The surface of dermatopontin from the eel Anguilla anguilla that this nanobody covers is made of strands and loops, and mixes aromatic side chains and prolines with polar and charged groups. Every structure and binding effect described here is predicted by computation rather than measured.

The target sequence is: MSKINFVVFLIAGLQVAGIEMWQNDYDQRLYYTCSGRDSISMITSKHDNGRGDRVWDFSCKQSFDSFSECFWSPYVNWFDEEFAFSCPSNYIISGMESYHENKYEDRRWKFKCCRVNNY

The starting nanobody is: QVQLQESGGGLVQAGGSLRLSCTYSGQTSGIWFLGWFRQAPGKERETVATIGVRDGITQYADAVKGRFTISRDNAKDTVYLEMNSLKPEDTAVYYCASFDYTPGGGTTLNWGQGTQVTVSS

Structure prediction before any mutation:
Amino acid sequence: MSKINFVVFLIAGLQVAGIEMWQNDYDQRLYYTCSGRDSISMITSKHDNGRGDRVWDFSCKQSFDSFSECFWSPYVNWFDEEFAFSCPSNYIISGMESYHENKYEDRRWKFKCCRVNNY
Amino acid sequence: QVQLQESGGGLVQAGGSLRLSCTYSGQTSGIWFLGWFRQAPGKERETVATIGVRDGITQYADAVKGRFTISRDNAKDTVYLEMNSLKPEDTAVYYCASFDYTPGGGTTLNWGQGTQVTVSS
């Protein structure tokens, strides 16, 4: 964690504040996965018009009771292509990876699918 | 619907090599990706390798990187898994699978019947 910001110090008492903790830098590769039994529960994102890209952050929560088998999808979209992705039946999204290409000002995405144990 | 048929499994000595084949047929125009999975006795099924149909990009499980190669022959509607430097822990039933795009954004996973690979020490 980096140093505390003066603005943070002046607001409602002391907070431990660091530099913004995004999972990627603008135009850079994004890689994020939840631990073992967790799934993605929150997506936070910010756009920068000058960079033509977004930075991302995620939260996880426990969503299944036991060790899950997991696999990665291939990259599921071409640049400038609309896509929607769902994991197969009995799998949930547990992570993602993405890369950016300046030529297209866009990203390709792949997703980690982990099996939910249903009885 | 996509039909998948594996072949080429068998018994091989540790350090040996084997080539698996999978022929796919049926409604294949919607296939995004083809892949190999494996399931060892008493274990869960795991991804081994995938190949993108549109872009040819391959991905491998860490346990097989540098030893296994996935490839595709478009003319024969066949995907291959070349397995080198085989280890007893590679012993499993190997399944071919297709990831089919569904209009409206779903991915459908279709499975072959599997082929046994046994690596003796």

Numbering is sequential along each chain and follows no antibody scheme. Swaps are always in the binder, and each trial is made on and compared with the baseline, the best design so far.

Trial 1, R54L/D55Q, is predicted to be damaging. It replaces two neighbouring charges in CDR2 with neutral side chains. Neither this variant nor the starting design can be placed reliably on the target, so contacts cannot explain the result.

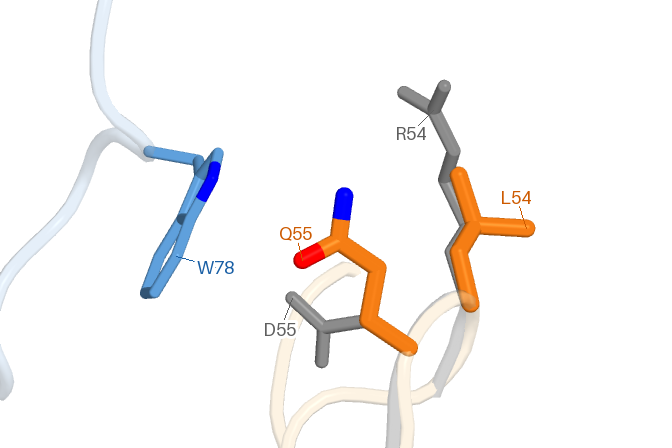
R54L/D55Q near target Trp78, with the old binder laid onto the new pose, old side chains in gray, new ones in orange and target residues in blue. The close-ups each come from a single predicted structure, whose polar contacts are dashed; the text goes by what most predictions agree on, which may be fewer bonds.

Trial 2, W32I/F99W, is expected to enhance affinity. The nanobody now takes a defined position. Ile32 in CDR1 rests on target Pro74, while Trp99 in CDR3 spreads across target Phe71, Ser73, Pro74, Phe85 and Pro88. A broad indole plausibly suits this largely nonpolar patch, although the two swaps cannot be judged separately. Both enter the baseline.

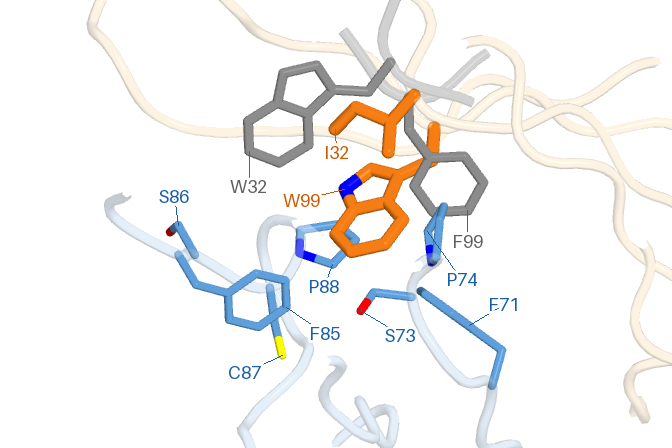
W32I/F99W with target Phe71, Pro74, Phe85 and Pro88.

In trial 3, F33L/Q59Y, predicted affinity falls sharply. In the baseline, Phe33 of CDR1 lies against target Phe71 and Pro74, and Gln59 of CDR2 hydrogen-bonds to the target's Lys110 and Ser73 backbone. The variant has no dependable placement. Leucine lacks the flat ring and tyrosine lacks the amide, so either could be responsible.

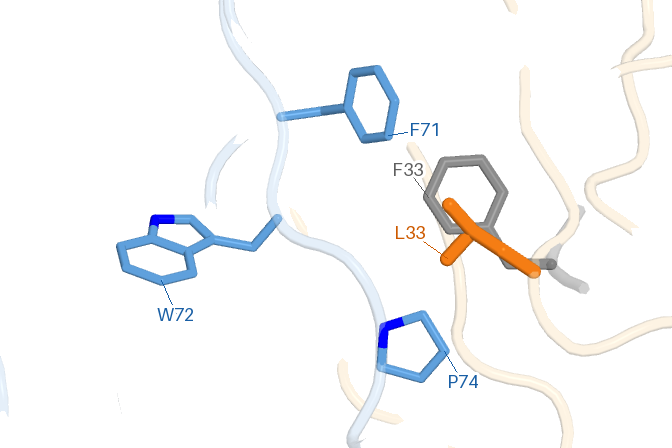
F33L beside target Phe71, Trp72 and Pro74.

Trial 4, R54H/W99E/G106N/L109W, gives a large predicted loss. It removes Arg54, which forms a salt bridge with target Glu81, and alters CDR3, where Gly106 has no lasting contact and Leu109 meets target Phe71, Pro88 and Tyr91. No clear binding mode remains. A carboxylate replacing Trp99 on the nonpolar patch is a likely liability, though it is not tested alone.

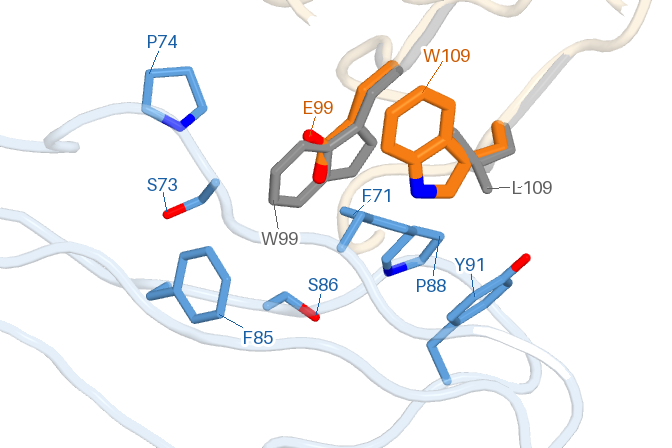
W99E/L109W laid onto the earlier design's pose, with target Phe71, Phe85, Pro88 and Tyr91.

The variant in trial 5, W99F/T107S, is expected to be a weaker binder. It gives up the indole of Trp99 and trims Thr107, a CDR3 residue that hydrogen-bonds to the target backbone at Ser86, Cys87 and Ser89. Its position on the target is uncertain. Since serine keeps the hydroxyl, the smaller ring at 99 may be the cause, but the missing methyl could also matter.

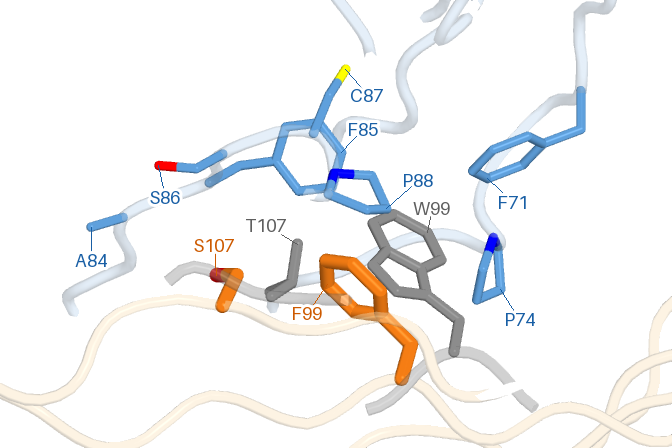
W99F/T107S with target Phe71, Pro74 and Ala84 through Pro88.

Trial 6, R54N/L109I, is predicted to be tolerated, with essentially no change. Ile109 keeps leucine's contacts with target Phe71, Pro88 and Tyr91, whereas Asn54 loses the salt bridge to target Glu81. The binder shifts, giving up some packing on target Phe71 but gaining hydrogen bonds to the target backbone and a salt bridge from framework Glu44 to target Lys112. These changes may offset one another, and the baseline is kept.

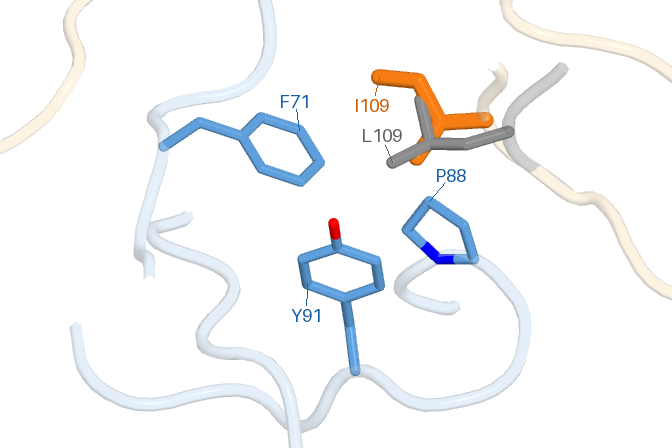
L109I among target Phe71, Pro88 and Tyr91.

Trial 7, I32L/R54S/D55G/L109V, is expected to reduce affinity greatly. It reshapes the side chain on target Pro74, removes the partner of target Glu81 and shortens the one reaching target Phe71, Pro88 and Tyr91. Asp55 only grazes the target, but glycine there may loosen CDR2. The variant cannot be positioned with confidence, and no single cause stands out.

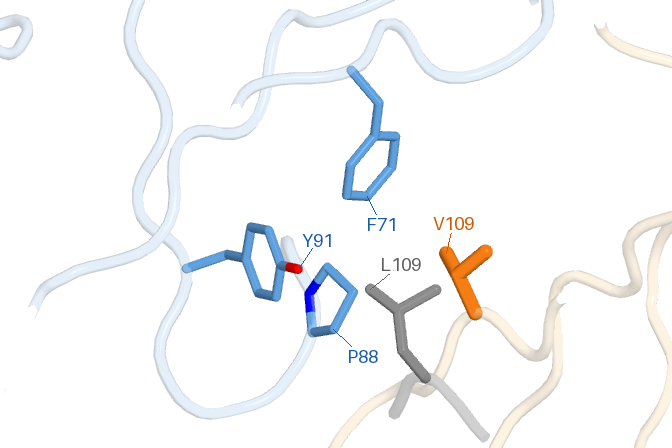
L109V with target Phe71, Pro88 and Tyr91.

With D55E/W99L/T108G, in trial 8, predicted affinity rises. The longer Glu55 reaches target Arg108 to form a salt bridge and lies against target Trp78. Leu99 covers less than tryptophan but retains target Phe71 and Pro88. Gly108 in CDR3, like the threonine before it, only brushes target Pro88, while neighbouring Thr107 trades its hydrogen bond to target Cys87 for packing on target Phe85. The new charge pair or a more pliable loop could explain the gain. All three swaps are carried forward.

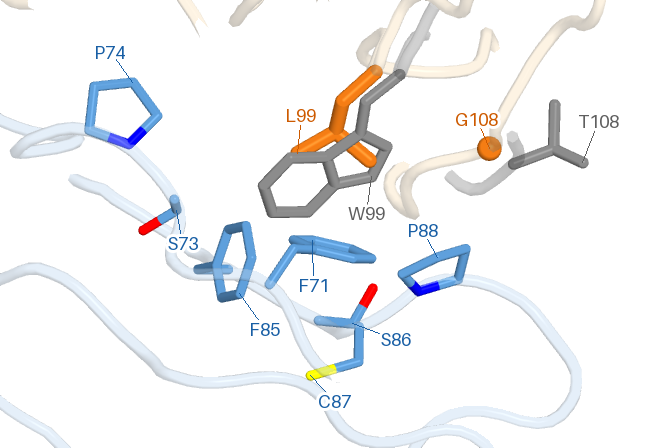
W99L/T108G with target Phe71, Pro74, Phe85 and Pro88.

Trial 9, E55D/L109W, is a predicted loss. Leu109 touches target Pro88 and Tyr91 in the baseline. In a shifted pose, Trp109 instead covers target Phe71, Ser73, Phe85 and Pro88 and hydrogen-bonds to the Ser86 backbone. However, Asp55 lets go of target Trp78 and Arg108, and framework contacts with target Glu69 and Cys70 disappear. These costs appear to outweigh the wider packing.

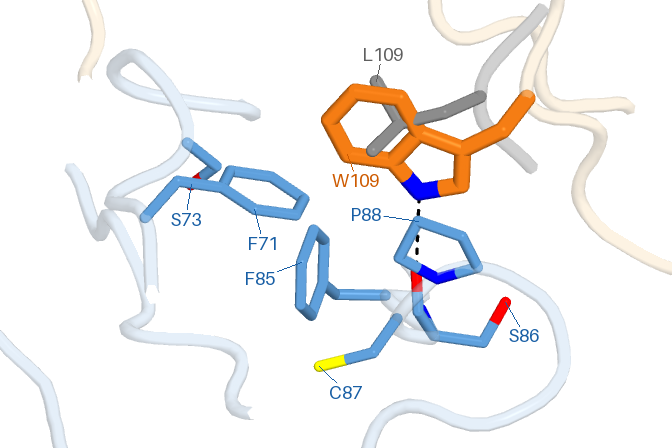
L109W with target Phe71, Phe85, Ser86 and Pro88, the old binder laid onto the new pose.

Trial 10, T50F/E55D/L99W, is predicted to be severely damaging. Phe50 in CDR2 reaches target Pro74, where threonine has no stable contact, and Trp99 lies on target Ser73, Pro74, Val76 and Phe85. Yet the binder sits differently: position 99 leaves target Phe71 and Pro88, and Asp55 lacks the bridge to target Arg108. The added rings seem to be accommodated at the expense of existing contacts.

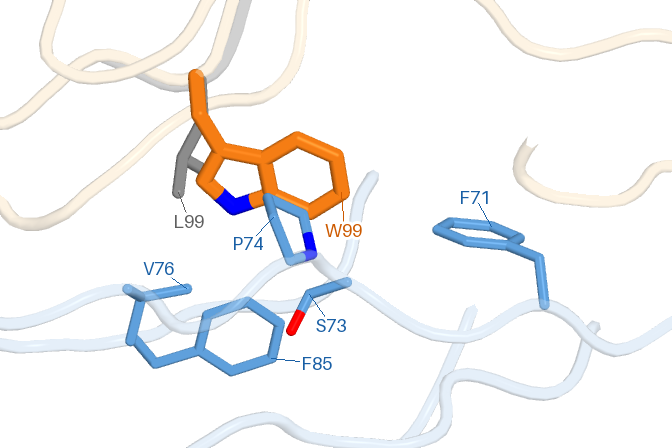
L99W with target Phe71, Pro74, Val76 and Phe85, the old binder laid onto the new pose.

In trial 11, R54P/E55D/Q59R/L109D, predicted affinity falls steeply. Both salt-bridging residues of CDR2 change, and arginine replaces Gln59, which lightly touches target Lys110. Aspartate takes the nonpolar site beside target Pro88 and Tyr91. Charge repulsion, a buried carboxylate and proline's backbone restriction are all plausible penalties, but there is no reliable pose to distinguish them.

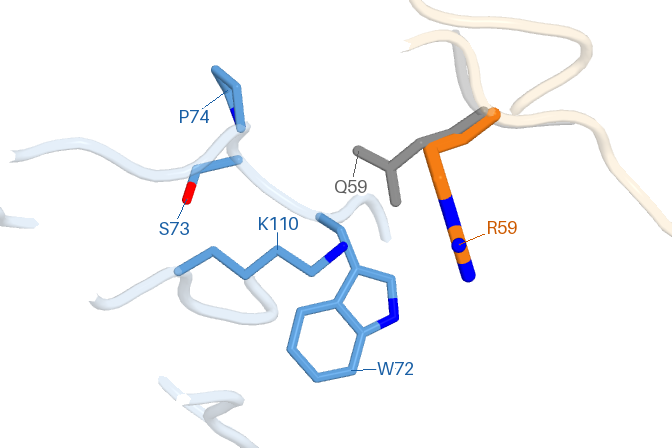
Q59R laid onto the earlier design's pose, near target Trp72, Ser73, Pro74 and Lys110.

Trial 12, I32F/L99W, yields what is expected to be a much weaker binder. Rings replace Ile32, on target Pro74, and Leu99, on target Phe71 and Pro88, and the binding mode becomes unclear. Trp99 is accommodated alongside Ile32 in trial 2, so the trouble may lie in Phe32, in crowding between the rings, or in the changed surroundings of this baseline.

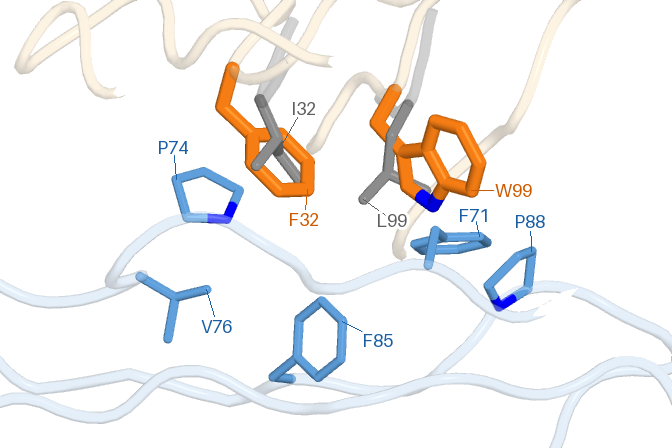
I32F/L99W laid onto the earlier design's pose, with target Phe71, Pro74, Val76 and Phe85.

Trial 13, I32W/T107A, brings a large predicted loss. Trp32 contacts target Val76 and Phe85 instead of Pro74. Ala107 only skims the surface, lacking threonine's packing on target Phe85 and its hydrogen bond to the Ser86 backbone. Losing that hydroxyl, adding bulk at 32, or both may account for the result.

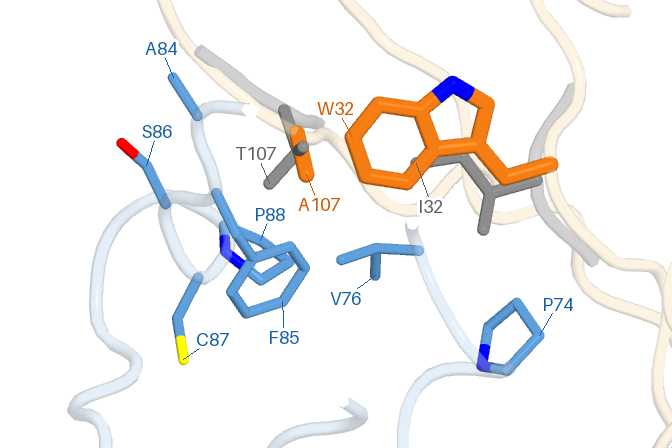
I32W/T107A with target Pro74, Val76, Phe85 and Ser86.

Trial 14, E55D/L99W/L109W, is expected to reduce affinity. Trp99 moves to target Ala84, Phe85 and Ser86, and Trp109 covers target Phe71, Cys87 and Pro88. Each hydrogen-bonds to the target backbone, and Asp55 keeps the bridge to target Arg108. The accompanying shift takes binder Ile32 off target Pro74, binder Phe33 off target Phe71 and binder Phe37 off target Glu69. CDR1 finds other partners, so the contacts do not clearly explain the loss.

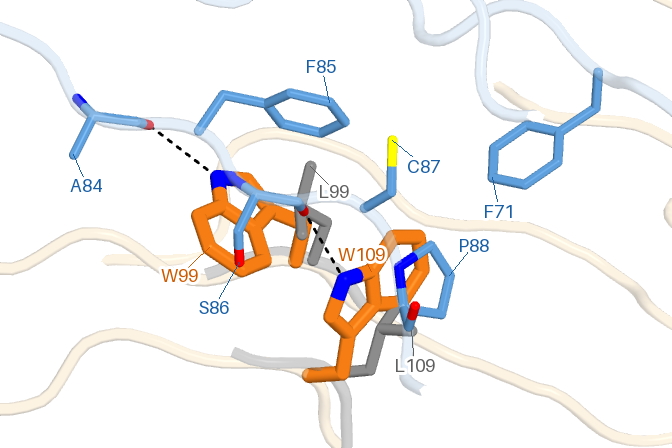
L99W/L109W with target Phe71 and Ala84 through Pro88, the old binder laid onto the new pose.

Trial 15, I32Y/R54I/Q59I, is predicted to be highly damaging. It puts a ring at the contact with target Pro74, removes the charge paired with target Glu81 and sets a nonpolar group near target Lys110. No trustworthy placement results. This fits a preference against aromatic residues at 32, although each has been tried only with other swaps.

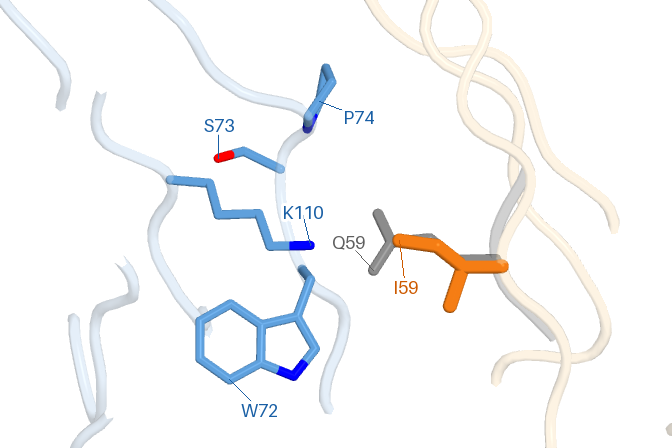
Q59I laid onto the earlier design's pose, beside target Trp72, Ser73, Pro74 and Lys110.

For trial 16, I32M/G52M/R54P/G106S, predicted affinity falls a long way. Gly52 in CDR2 and Gly106 in CDR3 lie at the margins of target Pro74 and Ser86, respectively, and side chains there may crowd or stiffen the loops. The swaps also replace Ile32 on target Pro74 and remove the arginine facing target Glu81. With the pose unresolved, the cause remains open.

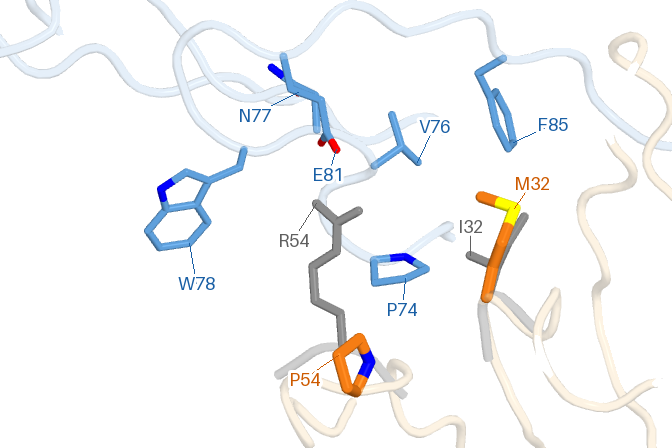
I32M/R54P laid onto the earlier design's pose, with target Pro74, Val76, Trp78 and Glu81.

Trial 17, T50F/E55D/L99W/L109W, is predicted to be advantageous. The binder shifts much as in trial 14. Both tryptophans lie against target Phe85 and add hydrogen bonds that leucine side chains cannot make, Trp99 to the target backbone at Ala84 and Trp109 at Ser86. Asp55 pairs with target Arg108.

The only sequence difference from trial 14 is Phe50, which covers target Phe71 and Pro74, the very residues where the shift costs CDR1 contacts. It probably fills space that threonine leaves open. Likewise, the only difference from trial 10 is Trp109, so each of these two swaps helps when the rest are present. All four enter the baseline.

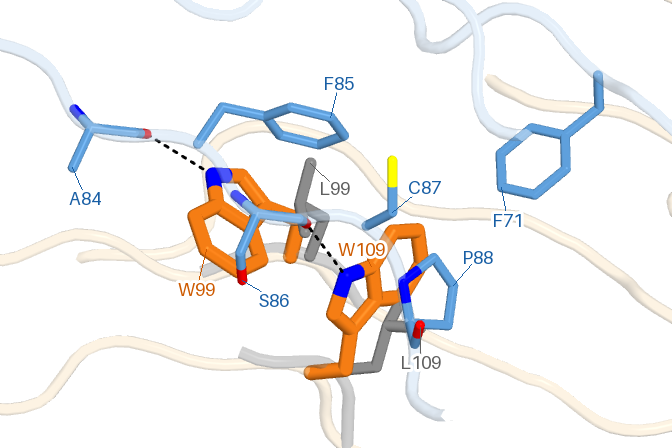
L99W/L109W beside target Phe71, Ala84, Phe85, Ser86 and Pro88, the old binder laid onto the new pose.

Trial 18, W99F/Y101W/W109L, is expected to reduce affinity markedly. In a shifted pose, Phe99 touches target Val76 and Phe85, and Leu109 retains only target Phe71. Neither bonds to the target backbone. Trp101 in CDR3 still lies on target Glu82 and Phe83, but loses tyrosine's hydrogen bond to Glu82 and its contact with Ala84. Hydrophobicity alone seems insufficient along this stretch.

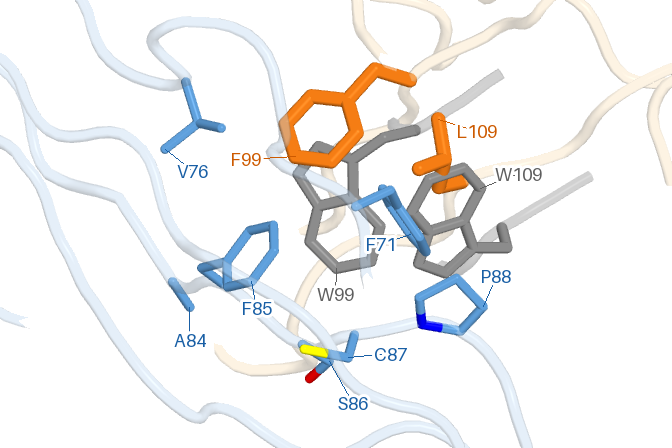
W99F/W109L with target Phe71, Val76 and Ala84 through Pro88.

Trial 19, F33L/D55S/Y101S/P103W, produces a large predicted loss. Leu33 makes only glancing contact where phenylalanine covers target Ser73, Pro74 and Phe85, and Ser55 loses target Arg108. Ser101 exchanges tyrosine's contacts for a hydrogen bond to the target's Ala84 backbone. Trp103 in CDR3 meets target Phe83 and Ala84, whereas proline meets Glu82. The binder shifts and framework Glu44 parts from target Arg115. The new contacts apparently fail to make up for those lost.

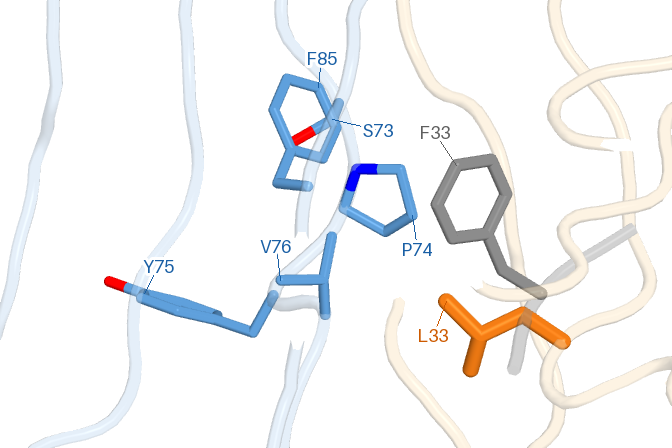
F33L with target Ser73, Pro74, Tyr75, Val76 and Phe85.

The best design overall is that of trial 17, which differs from the start by W32I/T50F/F99W/T108G/L109W. It is expected to be a much stronger binder than the starting nanobody, although its modelled interface carries only moderate confidence.

Its sequence is: QVQLQESGGGLVQAGGSLRLSCTYSGQTSGIIFLGWFRQAPGKERETVAFIGVRDGITQYADAVKGRFTISRDNAKDTVYLEMNSLKPEDTAVYYCASWDYTPGGGTGWNWGQGTQVTVSS

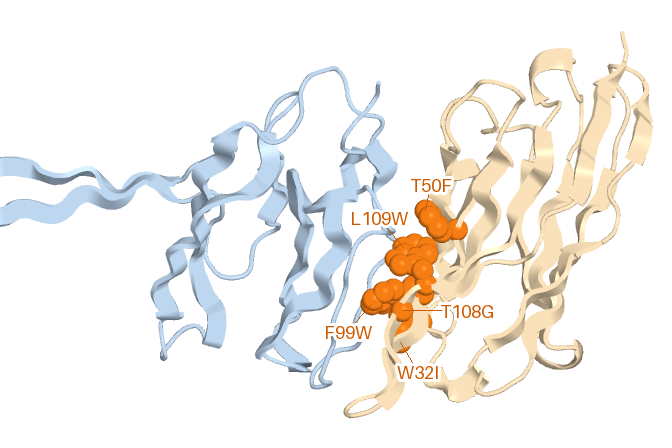
The whole final complex, with the target in pale blue, the binder in pale orange and side chains that differ from the start as orange spheres.

The predictions favor a binder that covers the target's Phe71, Pro74, Phe85 and Pro88 with aromatic rings while hydrogen-bonding to the adjacent backbone. Binder Trp99 and Trp109 do both jobs, with Phe33 and Phe50 completing the cover and the smaller Ile32 resting on target Val76. The rings at 50, 99 and 109 are favored as a set, since the partial combinations tried on the same baseline all lower predicted affinity.

Around this core, the favored design pairs an acid at binder position 55 with target Arg108, Gln59 with target Lys110, Tyr101 with target Glu82 and framework Glu44 with target Arg115. Binder Arg54 pairs with target Glu81, though that bridge proves dispensable in one variant. Judging from swaps made in groups, the predictions disfavor charge at binder positions 99 and 109, aromatic bulk at 32, loss of the ring at 33, proline at 54 and replacement of the amide at 59. They favor larger side chains where the neighbouring residues can keep the rest of the patch covered.